Fitting an antibody Fv to a DUF4258 domain-containing protein

This site on a DUF4258 domain-containing protein mixes exposed hydrophobic side chains with charged ones and glycine-rich loops. A binder has to cover the greasy surface without stranding the polar groups around it. Read every binding effect here as a prediction, since both structures and outcomes are computed rather than measured.

Target: MNFEIIGKTEQIEVIASGKSIHDLRRLEKQYGQGKWRKLKGIALVRLTNGRIRRAELHWYEAHGMGKKEIKRKRYLD

Starting Fv: VH: EVQLVESGGGLVQPGGSLRLSCAASGYSISDSYTHWVRQAPGKGLEWIGGINPFLNITIFSPKFKGRFTISADTSKNTAYLQMNSLRAEDTAVYYCARSTRMVVFAYWGQGTLVTVSS VL: DIQMTQSPSSLSASVGDRVTITCRASSSSSDDDLHWYQQKPGKAPKLLIYSDTNLQSGVPSRFSGSRSGTDFTLTISSLQPEDFATYYCQQDLFLKLLYTFGQGTKVEIK

Folding the sequences together gives this model.
Amino acid sequence: MNFEIIGKTEQIEVIASGKSIHDLRRLEKQYGQGKWRKLKGIALVRLTNGRIRRAELHWYEAHGMGKKEIKRKRYLD
Amino acid sequence: EVQLVESGGGLVQPGGSLRLSCAASGYSISDSYTHWVRQAPGKGLEWIGGINPFLNITIFSPKFKGRFTISADTSKNTAYLQMNSLRAEDTAVYYCARSTRMVVFAYWGQGTLVTVSS
Amino acid sequence: DIQMTQSPSSLSASVGDRVTITCRASSSSSDDDLHWYQQKPGKAPKLLIYSDTNLQSGVPSRFSGSRSGTDFTLTISSLQPEDFATYYCQQDLFLKLLYTFGQGTKVEIK
Repeated sequence: MNFEIIGKTEQIEVIASGKSIHDLRRLEKQYGQGKWRKLKGIALVRLTNGRIRRAELHWYEAHGMGKKEIKRKRYLD
Repeated sequence: EVQLVESGGGLVQPGGSLRLSCAASGYSISDSYTHWVRQAPGKGLEWIGGINPFLNITIFSPKFKGRFTISADTSKNTAYLQMNSLRAEDTAVYYCARSTRMVVFAYWGQGTLVTVSS
Repeated sequence: DIQMTQSPSSLSASVGDRVTITCRASSSSSDDDLHWYQQKPGKAPKLLIYSDTNLQSGVPSRFSGSRSGTDFTLTISSLQPEDFATYYCQQDLFLKLLYTFGQGTKVEIK
């Protein structure tokens, strides 16, 4: 993860669940069986160059288990 | 062994504040949601909200949004429920509970009693 | 409003009886789950059934769960003295990050 999340992640929303997750089998093999969902949220991130940007993040979880593969989807500032 | 132990309950006057602790052992609280659920004497269970500290994500039941604050200290493996402006109807046993990948309230603590009375 | 309606509020039964407890959801989707908990006086709730029908490890096989649409049922096939408790259903509204409990059913042994 090439960035640090600063403060709270806001505007949390489920954007995919179960079979609508393209990589579901890989997630289950790597992180275990569970009720998986893909979420998005908005957070401030500190980049490796020290700059702070506001970003939309995507990640996977099963009831908060395995906040995995956090991805900066886009910047919003 | 997975254990959750609530503490910080007691007698408080209306309008007062109280912070409850949920000390976890046998797992890291960074790996899952920790939830707060309460039960008024002789009444049913009510979900308050939960936190996952990894992204500092807090979710709340609509009834409790803006009323209470949930936080965590990962170095102490402990979650907190901060309650302000307490009312008599907030008198309850307060439980913390841990999610698994399949179940939102899989493991429960023993509860801590909060009594709000003059 | 998303609500769980649990019935009956209480019941009395004899050892060996078949007991049925029902929860009705005001709405549901295929992603939503329903869980069943047992609570004895002075104790925390204990998970019995998860995701409508799955028996939690260590729970006796006399407990079972079923679903028909928005109607969910917990059945105790042959009531035992240790089953004296209050039972709660709890809906997991998975896409909404929302969790609701039924009001409970107190089971008393005659």

Binder residues are marked HC (heavy chain) or LC (light chain), and unmarked residues are the target's. Numbering is sequential along each chain. Each variant is built on the running best, initially the starting Fv, and replacements carry forward only where I say so.

LC F94I replaces a CDR-L3 ring lying against Ser17, Lys35, Trp36, Arg37 and His63. The predicted classification is affinity-neutral. Isoleucine loses Trp36 and His63 but keeps the rest, including a backbone hydrogen bond to Arg37, which apparently suffices here.

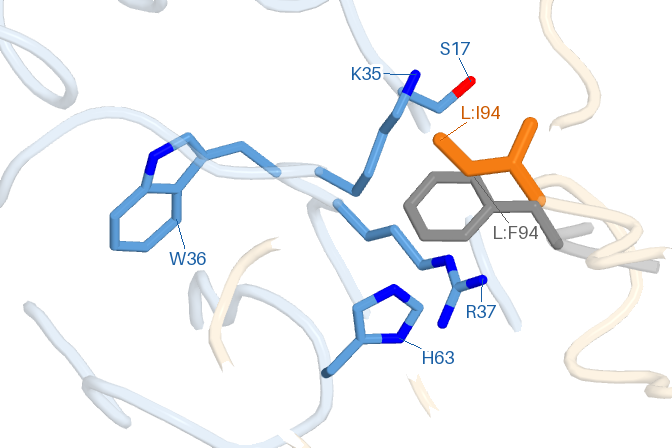
LC F94I, with the old side chain gray, the new one orange, and target Ser17, Lys35, Trp36, Arg37 and His63 blue. The close-ups each come from a single predicted structure, whose polar contacts are dashed; only those that persist from model to model count as bonds in the text.

HC L55F comes with HC T100N. HC Leu55, in CDR-H2, touches Trp59 and Ile70 and hydrogen-bonds through its backbone to Thr9, while HC Thr100 grazes Ala62, His63 and Met65. With both in place, the binder is predicted to outperform the running best, and both carry forward. The phenylalanine adds Ile5, Lys67 and a backbone-to-backbone bond with Thr9, and HC Asp31 gains a salt bridge to Lys67. Fuller hydrophobic coverage is a plausible reason, though neither replacement is tested alone.

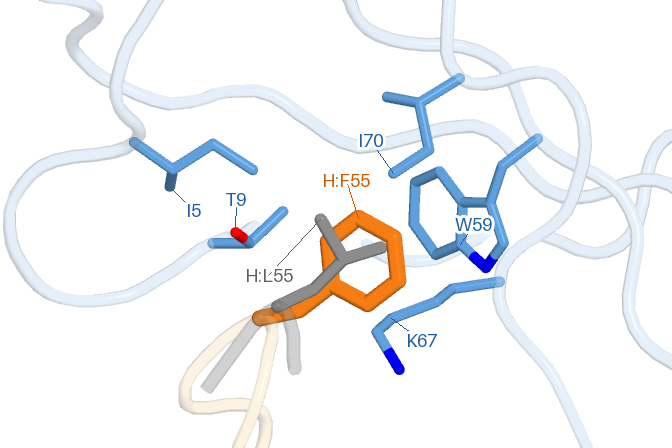
HC L55F with target Ile5, Thr9, Trp59, Lys67 and Ile70.

HC N52D changes a CDR-H2 residue that at this stage only brushes Glu61. It likely makes a tighter binder, and becomes the running best. The aspartate takes over the Lys67 salt bridge from HC Asp31. Presumably this pairing is good enough to outweigh the like charge of nearby Glu61.

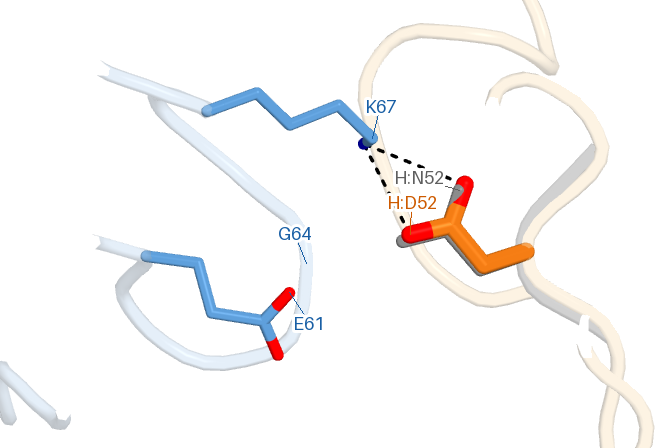
HC N52D with target Glu61, Gly64 and Lys67.

LC D92Q and LC F94Q replace an aspartate hydrogen-bonded to His63 and the ring spanning Lys35 to Arg37. Bottom line: much poorer predicted binding. The model cannot place this variant reliably, so the loss cannot be traced to particular contacts or to either replacement.

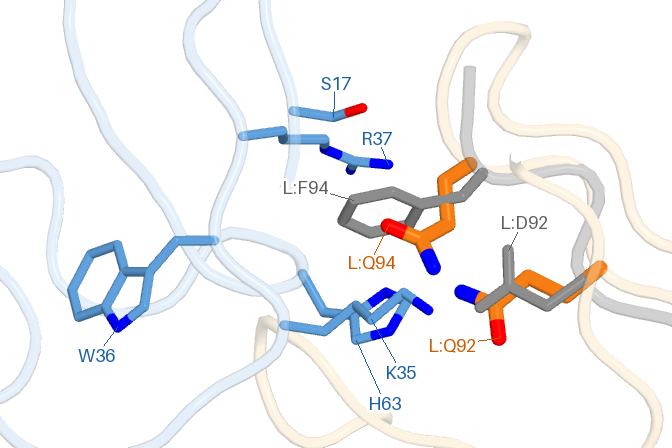
LC F94Q and D92Q laid onto the earlier pose, with target Lys35, Arg37 and His63.

HC F55K puts lysine where the ring meets Ile5, Trp59, Lys67 and Ile70. I flag it as probably looser than the running best. The lysine still reaches Trp59 and Ile70 but loses Ile5 and Lys67. A slim cationic chain probably suits this greasy, lysine-edged patch less well than a broad ring.

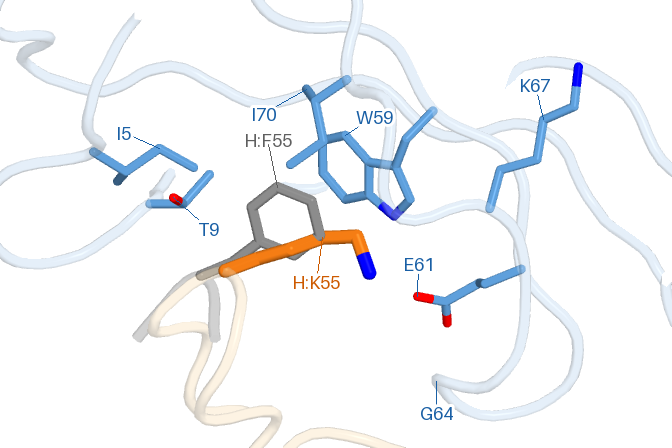
HC F55K with target Ile5, Trp59, Lys67 and Ile70.

HC R101M is paired with LC Y99D. HC Arg101, in CDR-H3, bonds to the backbones of Tyr31 and Lys35 and rests on Ala62 and Met65, while LC Tyr99 skims Arg37 and His63. The predicted classification is strongly affinity-reducing. The pose shifts, methionine touches just Ala62 and His63, and the aspartate finds no steady partner. The lost hydrogen bonds may matter, but so may the added charge.

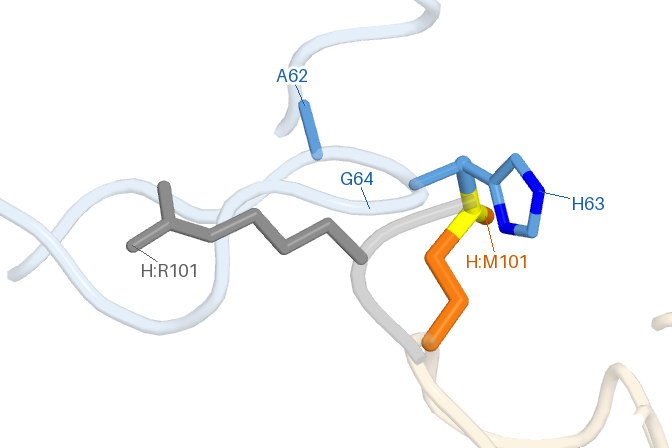
HC R101M, the old binder laid onto the new pose, with target Ala62, His63 and Gly64.

LC F94I returns on the updated background, where the ring still touches Ser17, Lys35, Trp36, Arg37 and His63. With it in place, the binder is expected to match the running best. Isoleucine holds only Lys35 and Arg37, backbone bond included, suggesting that the ring's other contacts are dispensable in this setting.

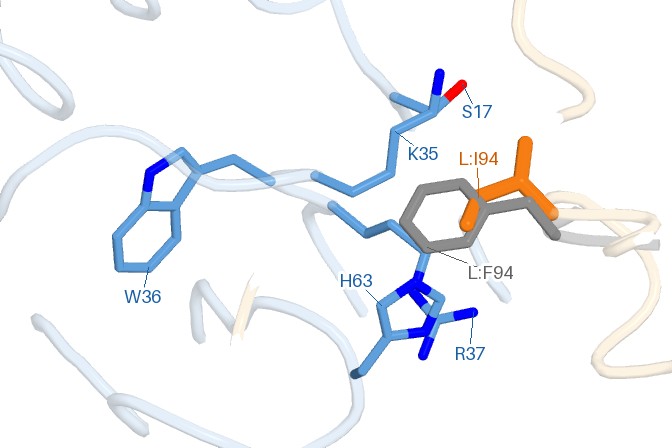
LC F94I with target Ser17, Lys35, Trp36, Arg37 and His63.

HC N56E and HC S99W alter residues touching Gly7 and Lys8, and His63, respectively. Together they likely make a far looser binder. Both keep those partners, but HC Tyr33 loses Gly64, HC Arg101 loses Ala62, and HC Ser30 loses its backbone bond to Lys67. The bulky tryptophan may crowd the His63 loop, though the glutamate could contribute.

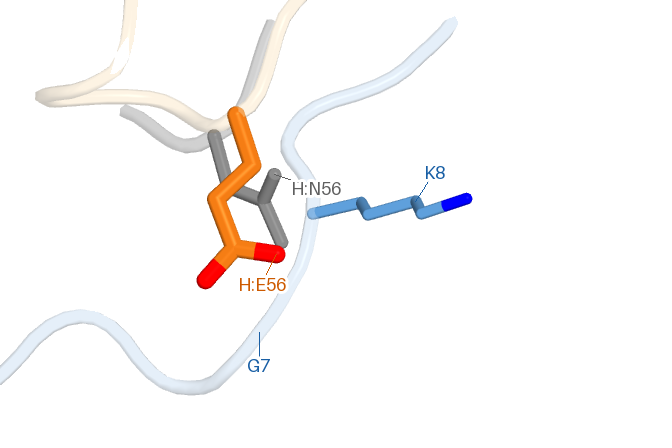
HC N56E with target Gly7 and Lys8.

HC Y33W and HC F54L change two rings, the first against His63 and Gly64, the second against Lys67 and Ile70. Bottom line: poorer modeled binding. Tryptophan gains hydrogen bonds to Glu61 and the Gly64 backbone but leaves His63, while leucine loses Ile70. The new bonds apparently do not repay the lost packing.

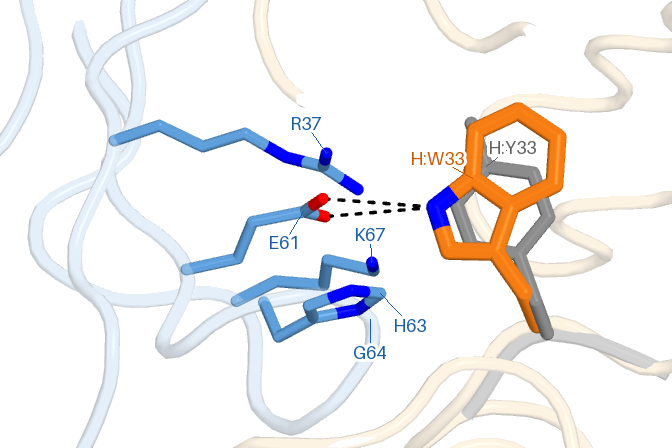
HC Y33W with target Glu61, His63 and Gly64.

LC L97R replaces a CDR-L3 leucine resting on Val14. This one is flagged as probably looser than the running best. Arginine touches Ile12 instead, and LC Phe94 loses Trp36 and His63, although LC Asp92 gains a salt bridge to Arg37. Trading a hydrophobic contact for positive charge near Arg37 may be the cost.

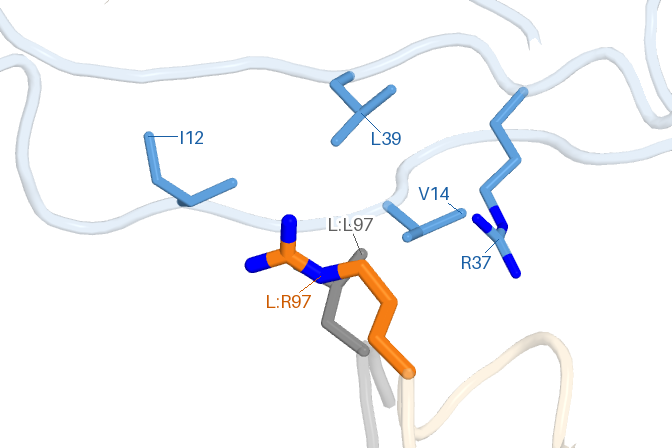
LC L97R with target Ile12, Val14, Arg37 and Leu39.

HC S32R and LC Y99F change a serine touching Met65 and the tyrosine skimming Arg37 and His63. The computed classification is affinity-reducing. Arginine still touches only Met65, and phenylalanine has no persistent contact. The contacts do not explain the decline.

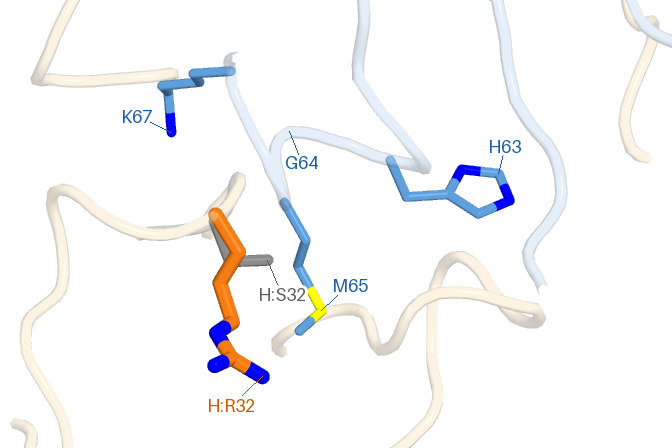
HC S32R with target His63, Gly64, Met65 and Lys67.

LC L93E and LC L95V replace two CDR-L3 leucines, the first without steady target contact, the second grazing Val14 and Ser17. With these in place, the binder is predicted to outperform the running best, and both carry forward. Valine settles onto Val14, while glutamate stays off the target. His63 gains a bond from the HC Met102 backbone and loses contact with HC Tyr33 and HC Ser99. The shorter, branched valine may seat the loop better, but the pair shares the credit.

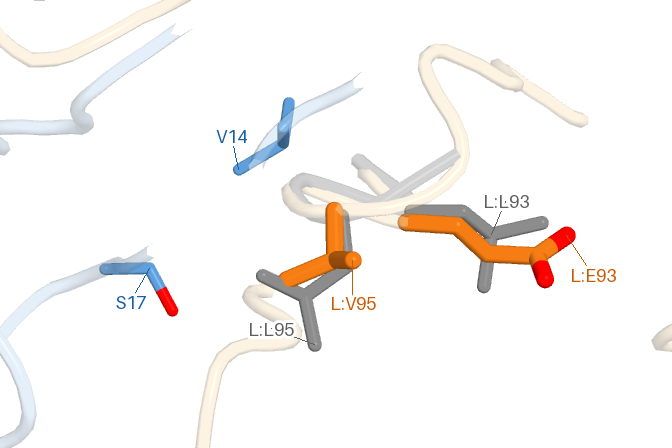
LC L95V and L93E with target Val14 and Ser17.

HC I57Y and HC R101S replace an isoleucine nestled against Thr9, Ile12 and Trp59, and the arginine that reaches Tyr31. They likely make a much looser binder. Tyrosine keeps only Ile12, and HC Phe55 loses Ile70. Serine makes backbone bonds with Lys35 and His63 but gives up Tyr31, Ala62 and Met65. One side chain may be too large and the other too short.

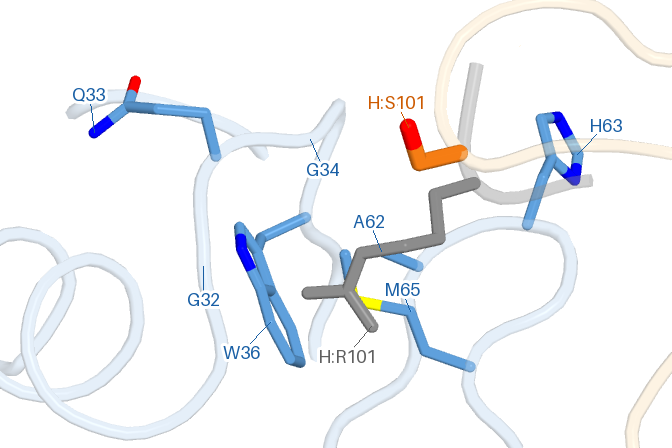
HC R101S with target Gly34, Ala62, His63 and Met65.

HC S32T and LC F94Y change a serine now just brushing Gly64, Met65 and Lys67, and the ring over Lys35 to Arg37. Bottom line: predicted binding is essentially unaffected. Threonine touches Met65 and bonds to the His63 backbone, and tyrosine keeps the ring's packing while bonding to the Lys35 backbone. The bonds from LC position 94 to Arg37 and from HC Met102 to His63 disappear, so gains and losses may cancel.

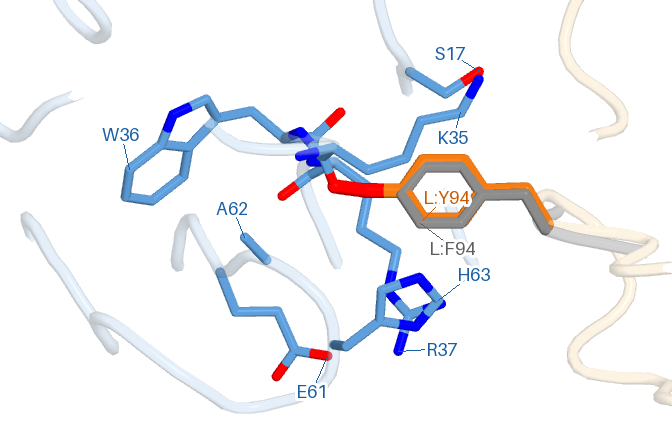
LC F94Y with target Ser17, Lys35, Trp36, Arg37 and His63.

HC R101G and HC V103G remove the arginine spanning Tyr31, Lys35, Ala62 and Met65, and a valine grazing His63. I flag the pair as probably far looser. HC Gly101 makes only a backbone bond to Arg37, HC Gly103 has no steady contact, and HC Met102 loses Gly34 and His63. Two glycines plausibly slacken CDR-H3 as well as stripping its contacts.

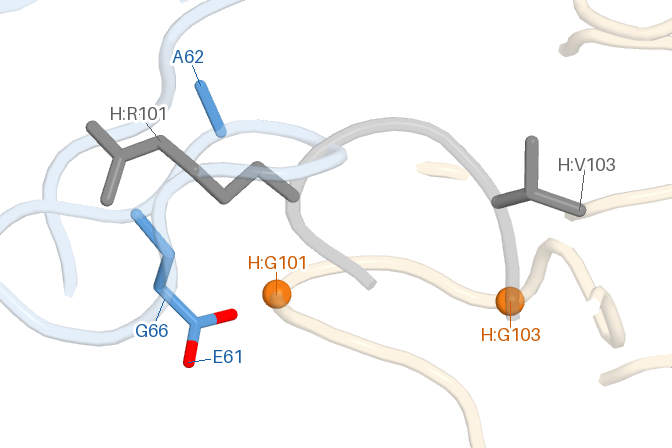
HC R101G and V103G, the old binder laid onto the new pose, with target Glu61, Ala62 and Gly66.

HC V104L, at a valine barely reaching His63, accompanies LC F94Y, at the ring that also meets His63. The predicted classification is affinity-reducing. Leucine now presses on His63, tyrosine lacks the Trp36 and His63 contacts, and LC Asp31 loses its backbone bond to Lys35. Since tyrosine is tolerated alongside HC S32T, crowding by leucine is my tentative reading.

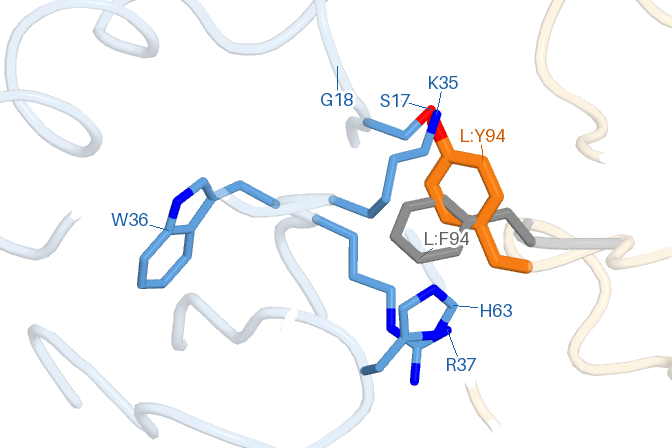
LC F94Y with target Ser17, Gly18, Lys35, Trp36, Arg37 and His63.

HC F54I and LC F94I replace the ring on Lys67 and Ile70 and the ring over Lys35 to Arg37. With both in place, the binder is predicted to underperform the running best by a wide margin. HC Ile54 keeps only Lys67, LC Ile94 keeps only Arg37, and HC Arg101 loses Tyr31. LC F94I alone is neutral on earlier backgrounds, which points to HC F54I or to the combination.

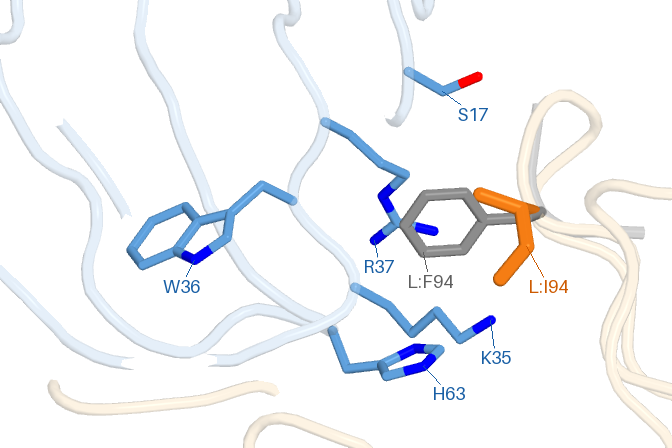
LC F94I with target Ser17, Lys35, Trp36, Arg37 and His63.

The best design overall carries HC N52D, L55F and T100N with LC L93E and L95V. It is predicted to bind far better than the start, with a confidently modeled interface.

Final Fv: VH: EVQLVESGGGLVQPGGSLRLSCAASGYSISDSYTHWVRQAPGKGLEWIGGIDPFFNITIFSPKFKGRFTISADTSKNTAYLQMNSLRAEDTAVYYCARSNRMVVFAYWGQGTLVTVSS VL: DIQMTQSPSSLSASVGDRVTITCRASSSSSDDDLHWYQQKPGKAPKLLIYSDTNLQSGVPSRFSGSRSGTDFTLTISSLQPEDFATYYCQQDEFVKLLYTFGQGTKVEIK

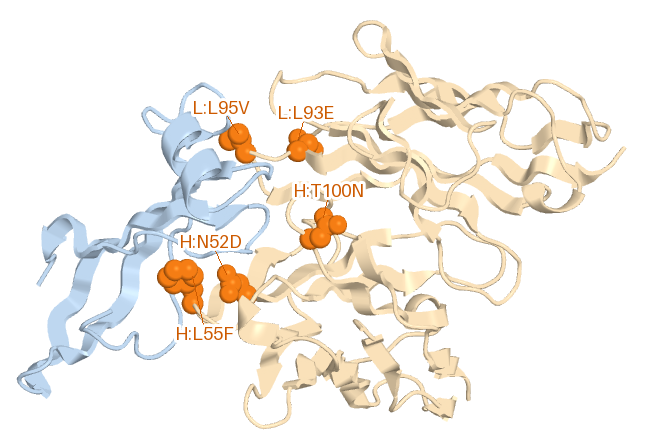
The final complex, target pale blue and binder pale orange, with side chains that differ from the start as orange spheres.

The predictions favor a hydrophobic CDR-H2, with phenylalanines at HC 54 and 55 over Lys67 and Ile70, the latter also reaching Ile5 and Trp59. Beside them, they favor HC Ile57 against Ile12 and Trp59, and an aspartate at HC 52 to pair with Lys67. They also favor keeping HC Arg101, which reaches the Tyr31 backbone. Every variant lacking it fares far worse, though each carries a second replacement.

On the light chain, the favored design has aliphatic residues at LC 95 and 97 on Val14, LC Asp33 paired with Lys35, and LC Asp92 bonded to His63. LC 94 accepts phenylalanine, isoleucine or tyrosine over Lys35 and Arg37, depending on the background. The predictions argue against positive charge at HC 55 or LC 97. Less directly, since the evidence comes from pairs, they discourage aliphatic residues at HC 54, glutamines at LC 92 and 94, extra bulk against His63, and glycines at HC 101 and 103.